User: What chemical problem does this site on a MoaD/ThiS family protein from an Anaerolineales bacterium pose for a nanobody?

Model: Its strands expose aromatic and aliphatic side chains among charged ones, beside loops and a helix with polar groups. A binder has to cover the greasy parts while leaving the polar ones with partners or access to water. The structures and outcomes discussed here are all model predictions, with no experimental test behind them.

User: These are the sequences, each numbered sequentially rather than by an antibody scheme.

Target: MKIKLFGNLRQKAGQAEWVASGNTLQEALDNLCAANESLRSAIFDNGALRPHIRVMVNGRDAELDQGLETSVAAGDQIAIFPPIAGG

Starting nanobody: QVQLAETGGGLVQPGGARTLSCAASESISSMNALGWYRQAPGKPRELVAEIYIFGGIDYGDSLKGRFTISRDNAANTVNLQMNNLAPEDTALYYCNADRITPKGDYEYWGQGTQVTVSS

Here is the predicted structure of the unmutated complex.
């Protein structure tokens, strides 16, 4: 599946679009971070998503599904938005 | 096909202020991300500011406090207020929008508006 990075995540990674694999959102994000370790600390804190990181699967907020346990497939699109700046 | 048109560029004195505006040919209320990027000669394109559908805002690391992004859904525009401009802010400023649907991810760019801060 494709993962698109926004904001400072895009800039940190050096490119916006990535290809990842996995059967759950967590597995897909782990696969992404294995390919670019600088993203791991930007997205995760102790194995959980950092506060205010938002993830969408096919245009829908993953928190409205099963969060990191949301099922994903090869044709899906994932978008990761950086933590909201406090102003 | 969404078209983005930037306005507000031009020559500015150091310490000056300027507002850039980006008009979209379709409603911006459905865009997952709306923002501004800039590119100075010989440098890569860099994030200036982005606004997200869920209300979050992200600024380029060195630009906080001087630049403010806002959107006006009624006017169908995304605006960038730039204050205390310096020569290092000289760049071509691009409007960017991204719409994510079950069918695909659609990204749009304007042609850019030049901001030149005189030395």
């Amino acid at each position: 599946m494709k993962i698109k990075l926004f904001g400072n995540l895009r800039q940190k990674a050096g490119q916006a679009e990535w290809v990842a694999s996995g059967n759950t959102l967590q597995e897909a994000l782990d696969n992404l971070c294995a390919a670019n370790e600088s993203l791991r600390s930007a997205i995760f804190d102790n194995g959980a998503l950092r506060p205010h990181i938002r993830v969408m699967v096919n245009g829908r907020d993953a928190e409205l599904d099963q969060g990191l346990e949301t099922s994903v497939a090869a044709g899906d699109q994932i978008a990761i938005f950086p933590p909201i700046a406090g102003g | 096909q969404v078209q983005l048109a930037e306005t507000g560029g031009g020559l500015v004195q150091p310490g000056g202020a300027r507002t850039l505006s980006c008009a979209a040919s379709e409603s911006i209320s459905s865009m997952n991300a709306l923002g501004w990027y800039r590119q100075a000669p010989g440098k890569p394109r860099e994030l200036v500011a982005e606004i997200y559908i869920f209300g979050g805002i992200d600024y380029g690391d060195s630009l906080k406090g001087r630049f403010t992004i806002s959107r006006d859904n009624a006017a169908n525009t995304v605006n960038l207020q730039m204050n205390n401009l310096a020569p290092e802010d000289t760049a071509l400023y691009y409007c960017n929008a991204d719409r994510i649907t079950p069918k695909g991810d659609y990204e749009y760019w304007g042609q850019g508006t030049q901001v030149t801060v005189s030395s």

Each step makes a swap in the nanobody and compares it with the running best, initially the starting design. What does D98→N do in CDR3?

Model: D98 forms a salt bridge with target K4 and rests against target F6. The swap is predicted to be neutral and is not kept. Asparagine hydrogen-bonds to K4 and still meets F6, so a similarly sized polar group seems able to replace the charge.

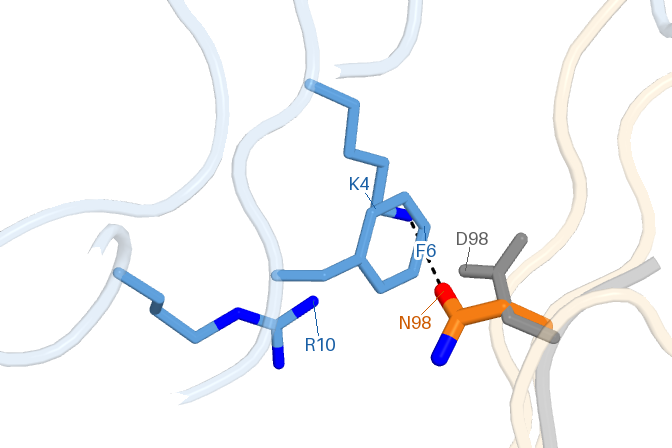
D98→N near target K4, F6 and R10, with the old side chain in gray, the new one in orange and target residues in blue. Each close-up shows one of several predicted models, with close polar atoms joined by dashes; the description keeps to bonds found in a majority of the models.

User: What about Y52→R in CDR2?

Model: Y52 lies against target F6, F81 and P82. Arginine is predicted to be strongly deleterious, and the model cannot place the complex reliably. A flexible, charged chain is probably a poor substitute for a ring on this nonpolar patch.

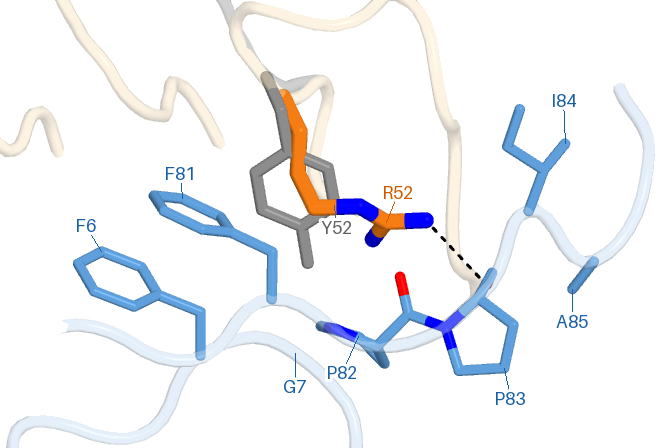
Y52→R with target F6, G7, F81, P82, I84 and their neighbours.

User: And Y52→F?

Model: This removes just the hydroxyl from the ring on that patch, and it is predicted to be deleterious. Phenylalanine keeps the same partners and adds target I84, but framework L47 loses its backbone hydrogen bond to target Q11. The hydroxyl may help seat the binder, though the local contacts do not explain the loss. Tyrosine stays.

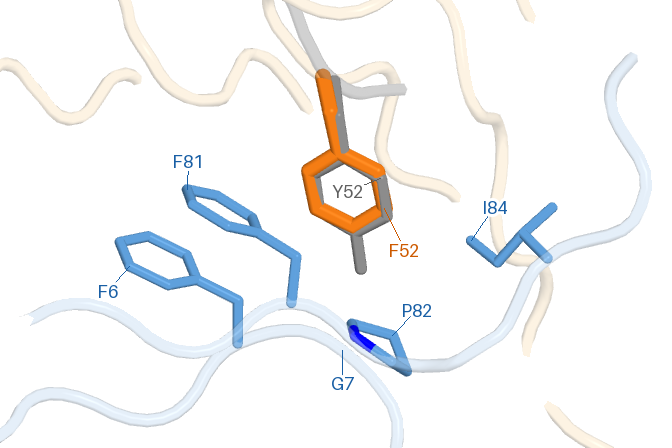
Y52→F among target F6, G7, F81, P82 and I84.

User: How does F54→T fare, also in CDR2?

Model: F54 contacts target R54, M56, F81 and I84. The prediction is deleterious, with no dependable binding pose. Threonine may be too short to span this surface, but without a pose that is a guess.

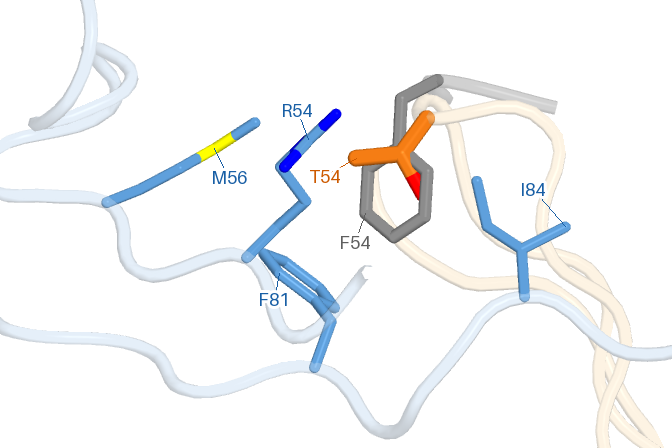
F54→T beside target R54, M56, F81 and I84.

User: Back in CDR3, what happens with D98→E?

Model: D98 pairs with target K4 and touches target F6. Lengthening it is predicted to be deleterious, and the placement becomes uncertain. Since glutamate keeps the charge and asparagine is tolerated, fit probably matters more than charge here.

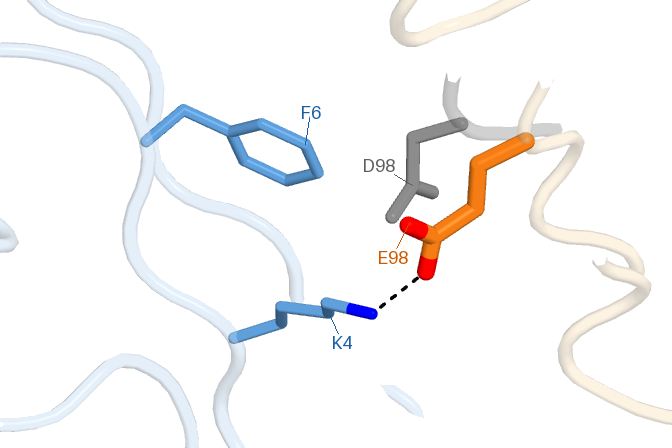
D98→E next to target K4 and F6.

User: What does D105→I do in the same loop?

Model: D105 lies against target K4 and forms a salt bridge with it, but also sits near the like charge of target E17. This swap is predicted to be beneficial, and it joins the running best. Isoleucine contacts K4 and target Q77, while binder I100 gains target F81. Relief of repulsion and added packing likely outweigh the lost salt bridge, especially as binder D98 and E107 can still pair with K4.

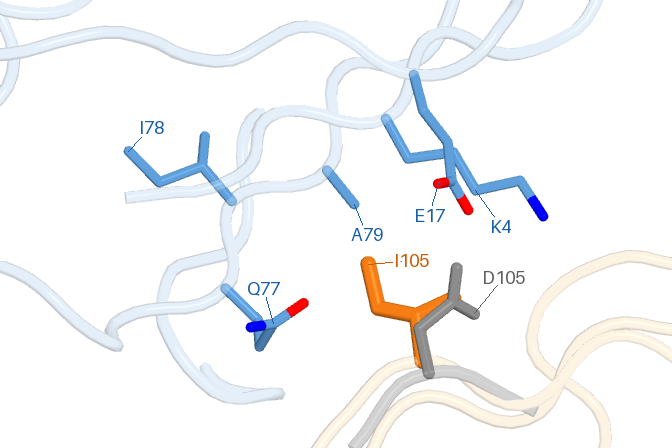
D105→I with target K4, E17, Q77, I78 and A79.

User: With I105 in place, what about I100→V in CDR3?

Model: I100 now sits against target F6 and F81. Trimming it is predicted to be deleterious. Valine contacts target A79 instead, which suggests that it lacks the reach to cover the aromatic rings.

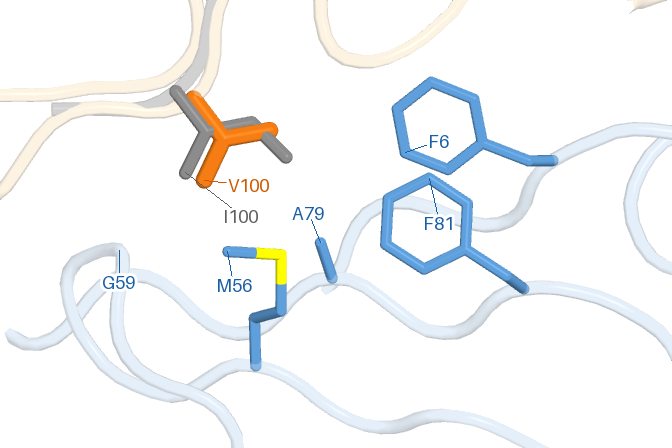
I100→V near target F6, M56, G59, A79 and F81.

User: How does F54→L compare?

Model: In the running best, F54 leans on target R54 and F81. Leucine is predicted to be deleterious. It retains both, adds target M56 and D61, and makes a backbone hydrogen bond to R54, while binder I100 and P102 pick up target A79 and N58. These gains do not explain the result; they may reflect a shifted fit.

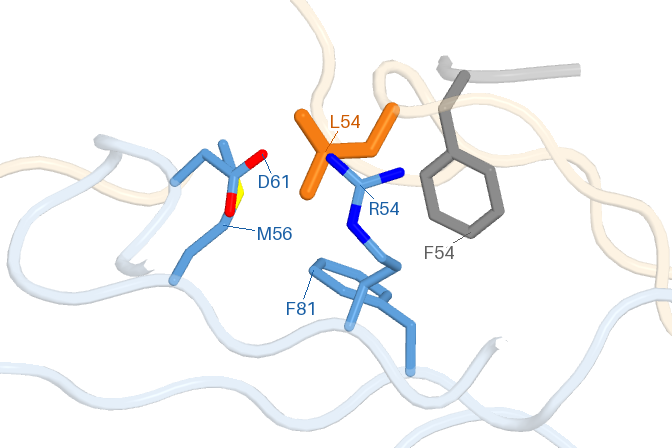
F54→L with target R54, M56, D61 and F81.

User: In CDR1, what does N32→V change?

Model: N32 only grazes target M56 and F81. The swap is predicted to be deleterious. Valine packs against both, and binder F54 and I100 gain contacts, but framework Y37 leaves target R10 and framework L47 leaves target G7 and N8. Closer packing on one side may tip the binder away from the other.

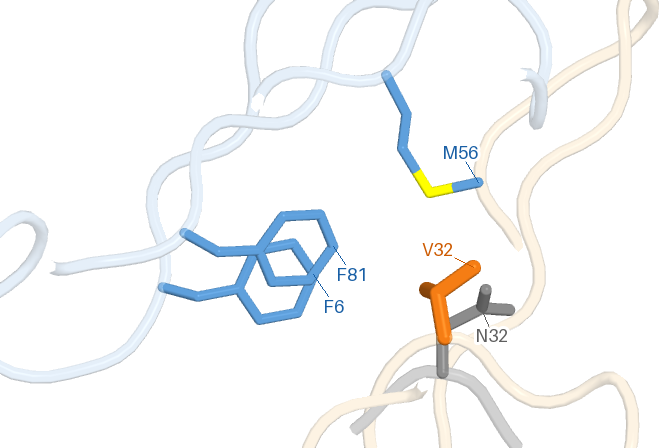
N32→V near target F6, M56 and F81.

User: And T101→I in CDR3?

Model: T101 is at the fringe of target N58 and G59. Isoleucine is predicted to be neutral, so threonine stays. The contact remains just as faint, presumably leaving the extra nonpolar surface little to cover.

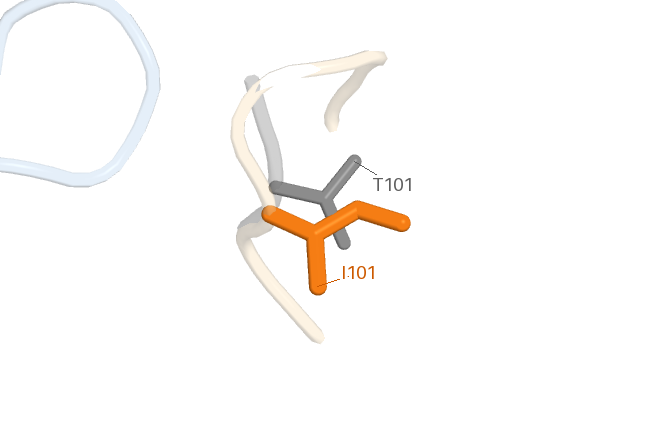
T101→I, with no target residue close enough to be drawn.

User: What about its neighbour, with I100→D?

Model: I100 covers target F6 and F81. A strongly deleterious effect is predicted. Aspartate abandons the rings and hydrogen-bonds to the backbone of target G59. Binder T101 and G104 gain backbone bonds to target Q77, but binder L47 and Y59 lose their hold on target N8. The new polar contacts apparently cannot repay the lost hydrophobic cover and the disturbance elsewhere.

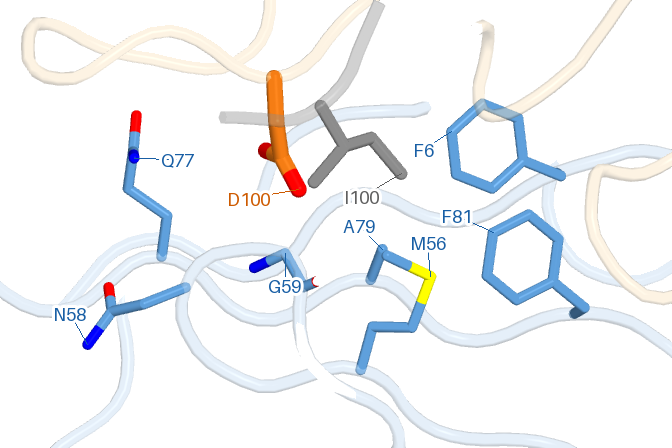
I100→D with target F6, M56, N58, G59, Q77, A79 and F81.

User: What does Y52→G do?

Model: Y52 now contacts target F6, F81, P82 and I84 and hydrogen-bonds to the backbone of target G7. Removing the side chain is predicted to be strongly deleterious. Glycine scarcely reaches F81, and although binder E50, I53 and F54 gain packing, L47 loses its bond to target Q11. Together, the swaps here suggest that both ring and hydroxyl matter.

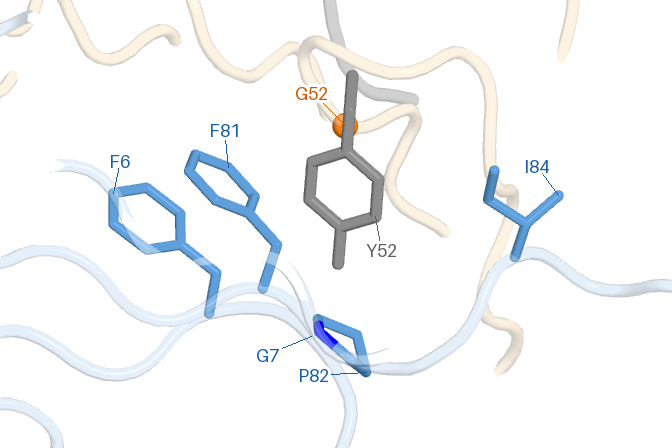
Y52→G among target F6, G7, F81, P82 and I84.

User: And F54→Q?

Model: F54 rests on target R54 and F81. This step is predicted to be neutral and is not carried forward. Glutamine only brushes R54, while binder I100 gains target M56, perhaps compensating. A ring is therefore not essential in the model, and simple size or greasiness cannot explain why glutamine fares better than leucine.

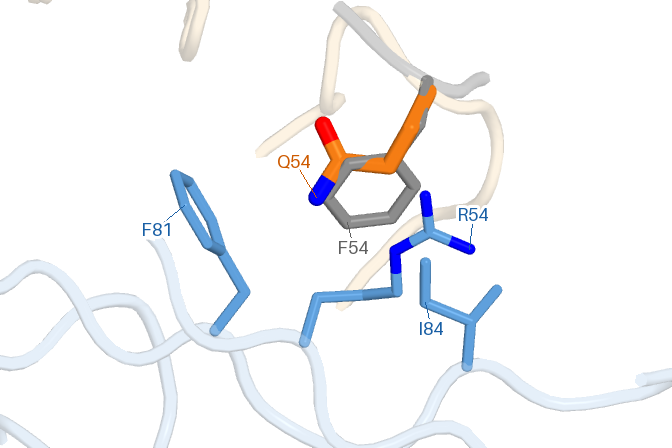
F54→Q beside target R54, F81 and I84.

User: Further along CDR2, how does Y59→N fare?

Model: Y59 makes a backbone hydrogen bond to target N8. Asparagine is predicted to be deleterious. It has no lasting target contact, and binder Y37, L47 and Y52 lose interactions with target R10, Q11 and G7 respectively, despite added packing by F54, I100 and P102. The tyrosine side chain may hold its own backbone in position for binding.

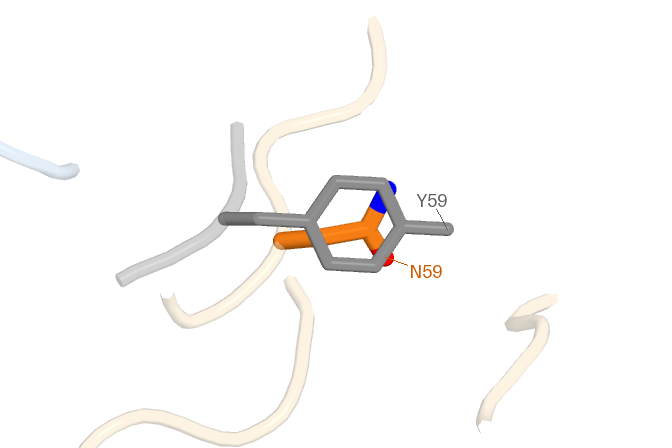
Y59→N, with no target residue near enough to be shown.

User: What happens with D98→G?

Model: D98 still pairs with target K4 and touches target F6. The predicted effect is strongly deleterious. Glycine loses K4 and hardly meets F6, and binder Y52 loses its bond to target G7, although I100 and E107 gain some packing. The likely costs are a missing polar partner for the lysine and a floppier CDR3.

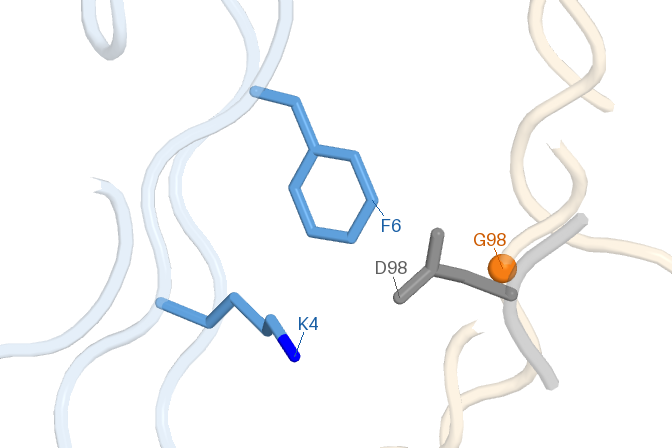
D98→G next to target K4 and F6.

User: What about D58→S in CDR2?

Model: D58 hydrogen-bonds to both the backbone and side chain of target N8, and packs against it and target P82. Serine is predicted to be deleterious. It only skims target G7 and P82, and the backbone bonds from binder L47 to target Q11 and binder Y59 to N8 disappear, while I100 and P102 gain contacts. Serine probably lacks the reach and the paired oxygens to support this network.

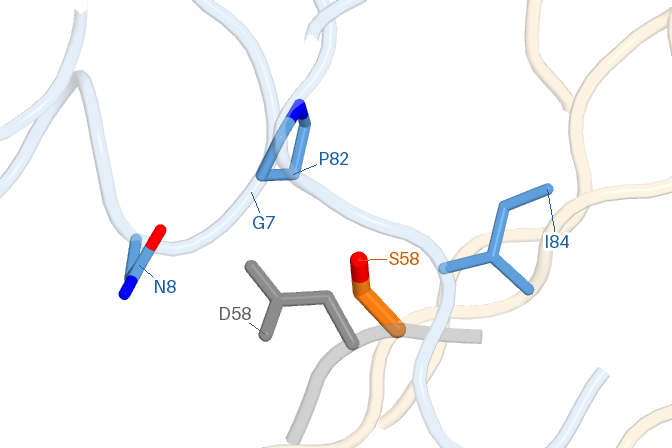
D58→S with target G7, N8, P82 and I84.

User: And S30→G in CDR1?

Model: S30 has no persistent contact with the target. The swap is predicted to be neutral, and serine stays. Glycine makes no steady contact either, so the position seems to lie outside the interface.

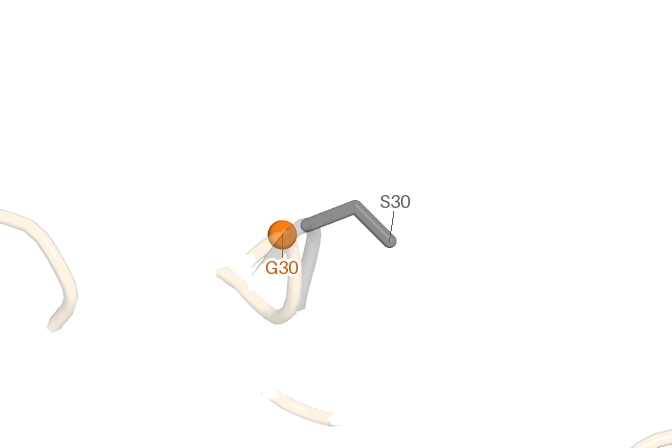
S30→G, with no target residue within drawing range.

User: How does D98→N fare now that I105 is present?

Model: D98 retains its salt bridge to target K4 and its contact with target F6. The prediction is again neutral, and aspartate is retained. Asparagine hydrogen-bonds to K4 and keeps F6, suggesting that this charge is dispensable even without the acid at binder position 105.

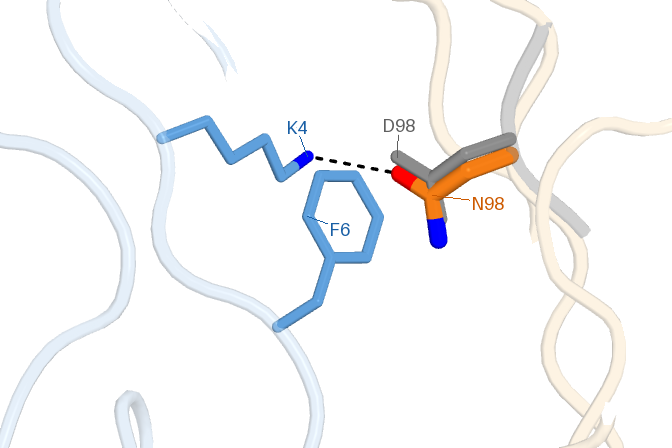
D98→N beside target K4 and F6.

User: What does G104→L do in CDR3?

Model: G104 makes only glancing contact with target Q77. Leucine is predicted to be beneficial and enters the running best. It too only grazes Q77, while binder I100 trades target F6 for target M56. Direct contacts do not explain the gain; replacing glycine may restrict the loop to a more favorable shape.

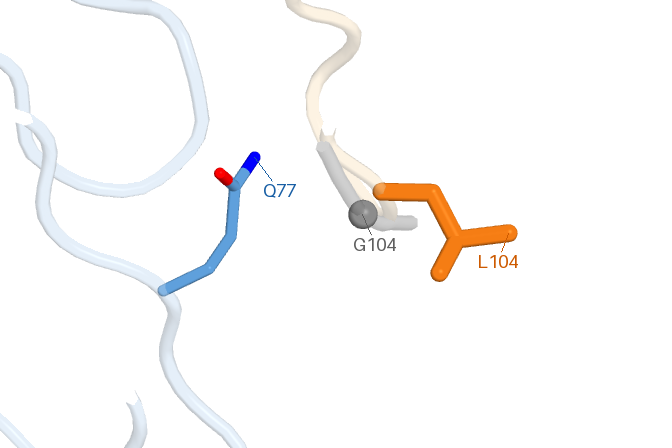
G104→L near target Q77.

User: Which design comes out best overall?

Model: The one carrying D105→I and G104→L. It is predicted to be a large improvement on the start, though its modelled interface is only moderately certain.

Final nanobody: QVQLAETGGGLVQPGGARTLSCAASESISSMNALGWYRQAPGKPRELVAEIYIFGGIDYGDSLKGRFTISRDNAANTVNLQMNNLAPEDTALYYCNADRITPKLIYEYWGQGTQVTVSS

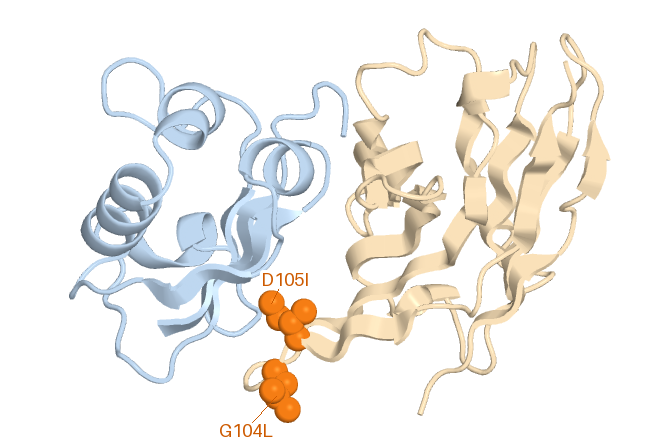
The whole final complex, with the target in pale blue, the binder in pale orange and the side chains that differ from the start as orange spheres.

User: So what does this target want from a binder?

Model: The predictions favor hydrophobic cover over the target's F6, M56, F81 and P82, bordered by well-placed polar groups. On the binder, that means tyrosine at 52, with both ring and hydroxyl, and a nonpolar side chain with isoleucine's reach at 100. Position 54 accepts phenylalanine or glutamine, while threonine and leucine fare worse.

Around target G7, N8, R10 and Q11, they favor keeping binder D58 and Y59 and preserving the contacts of Y37, L47 and E50. Target K4 is best served by a short polar partner at binder 98, aspartate or asparagine, with binder E107 supplying a salt bridge. Nearby, isoleucine is preferred to an acid at 105, close to target E17, and leucine to glycine at 104. Binder positions 30 and 101 are indifferent to the swaps tried.

The predictions disfavor arginine at 52, aspartate at 100, glycine at 52 or 98, and a longer acid at 98. They also warn against added packing that comes at the expense of contacts around target N8, as with valine at binder 32.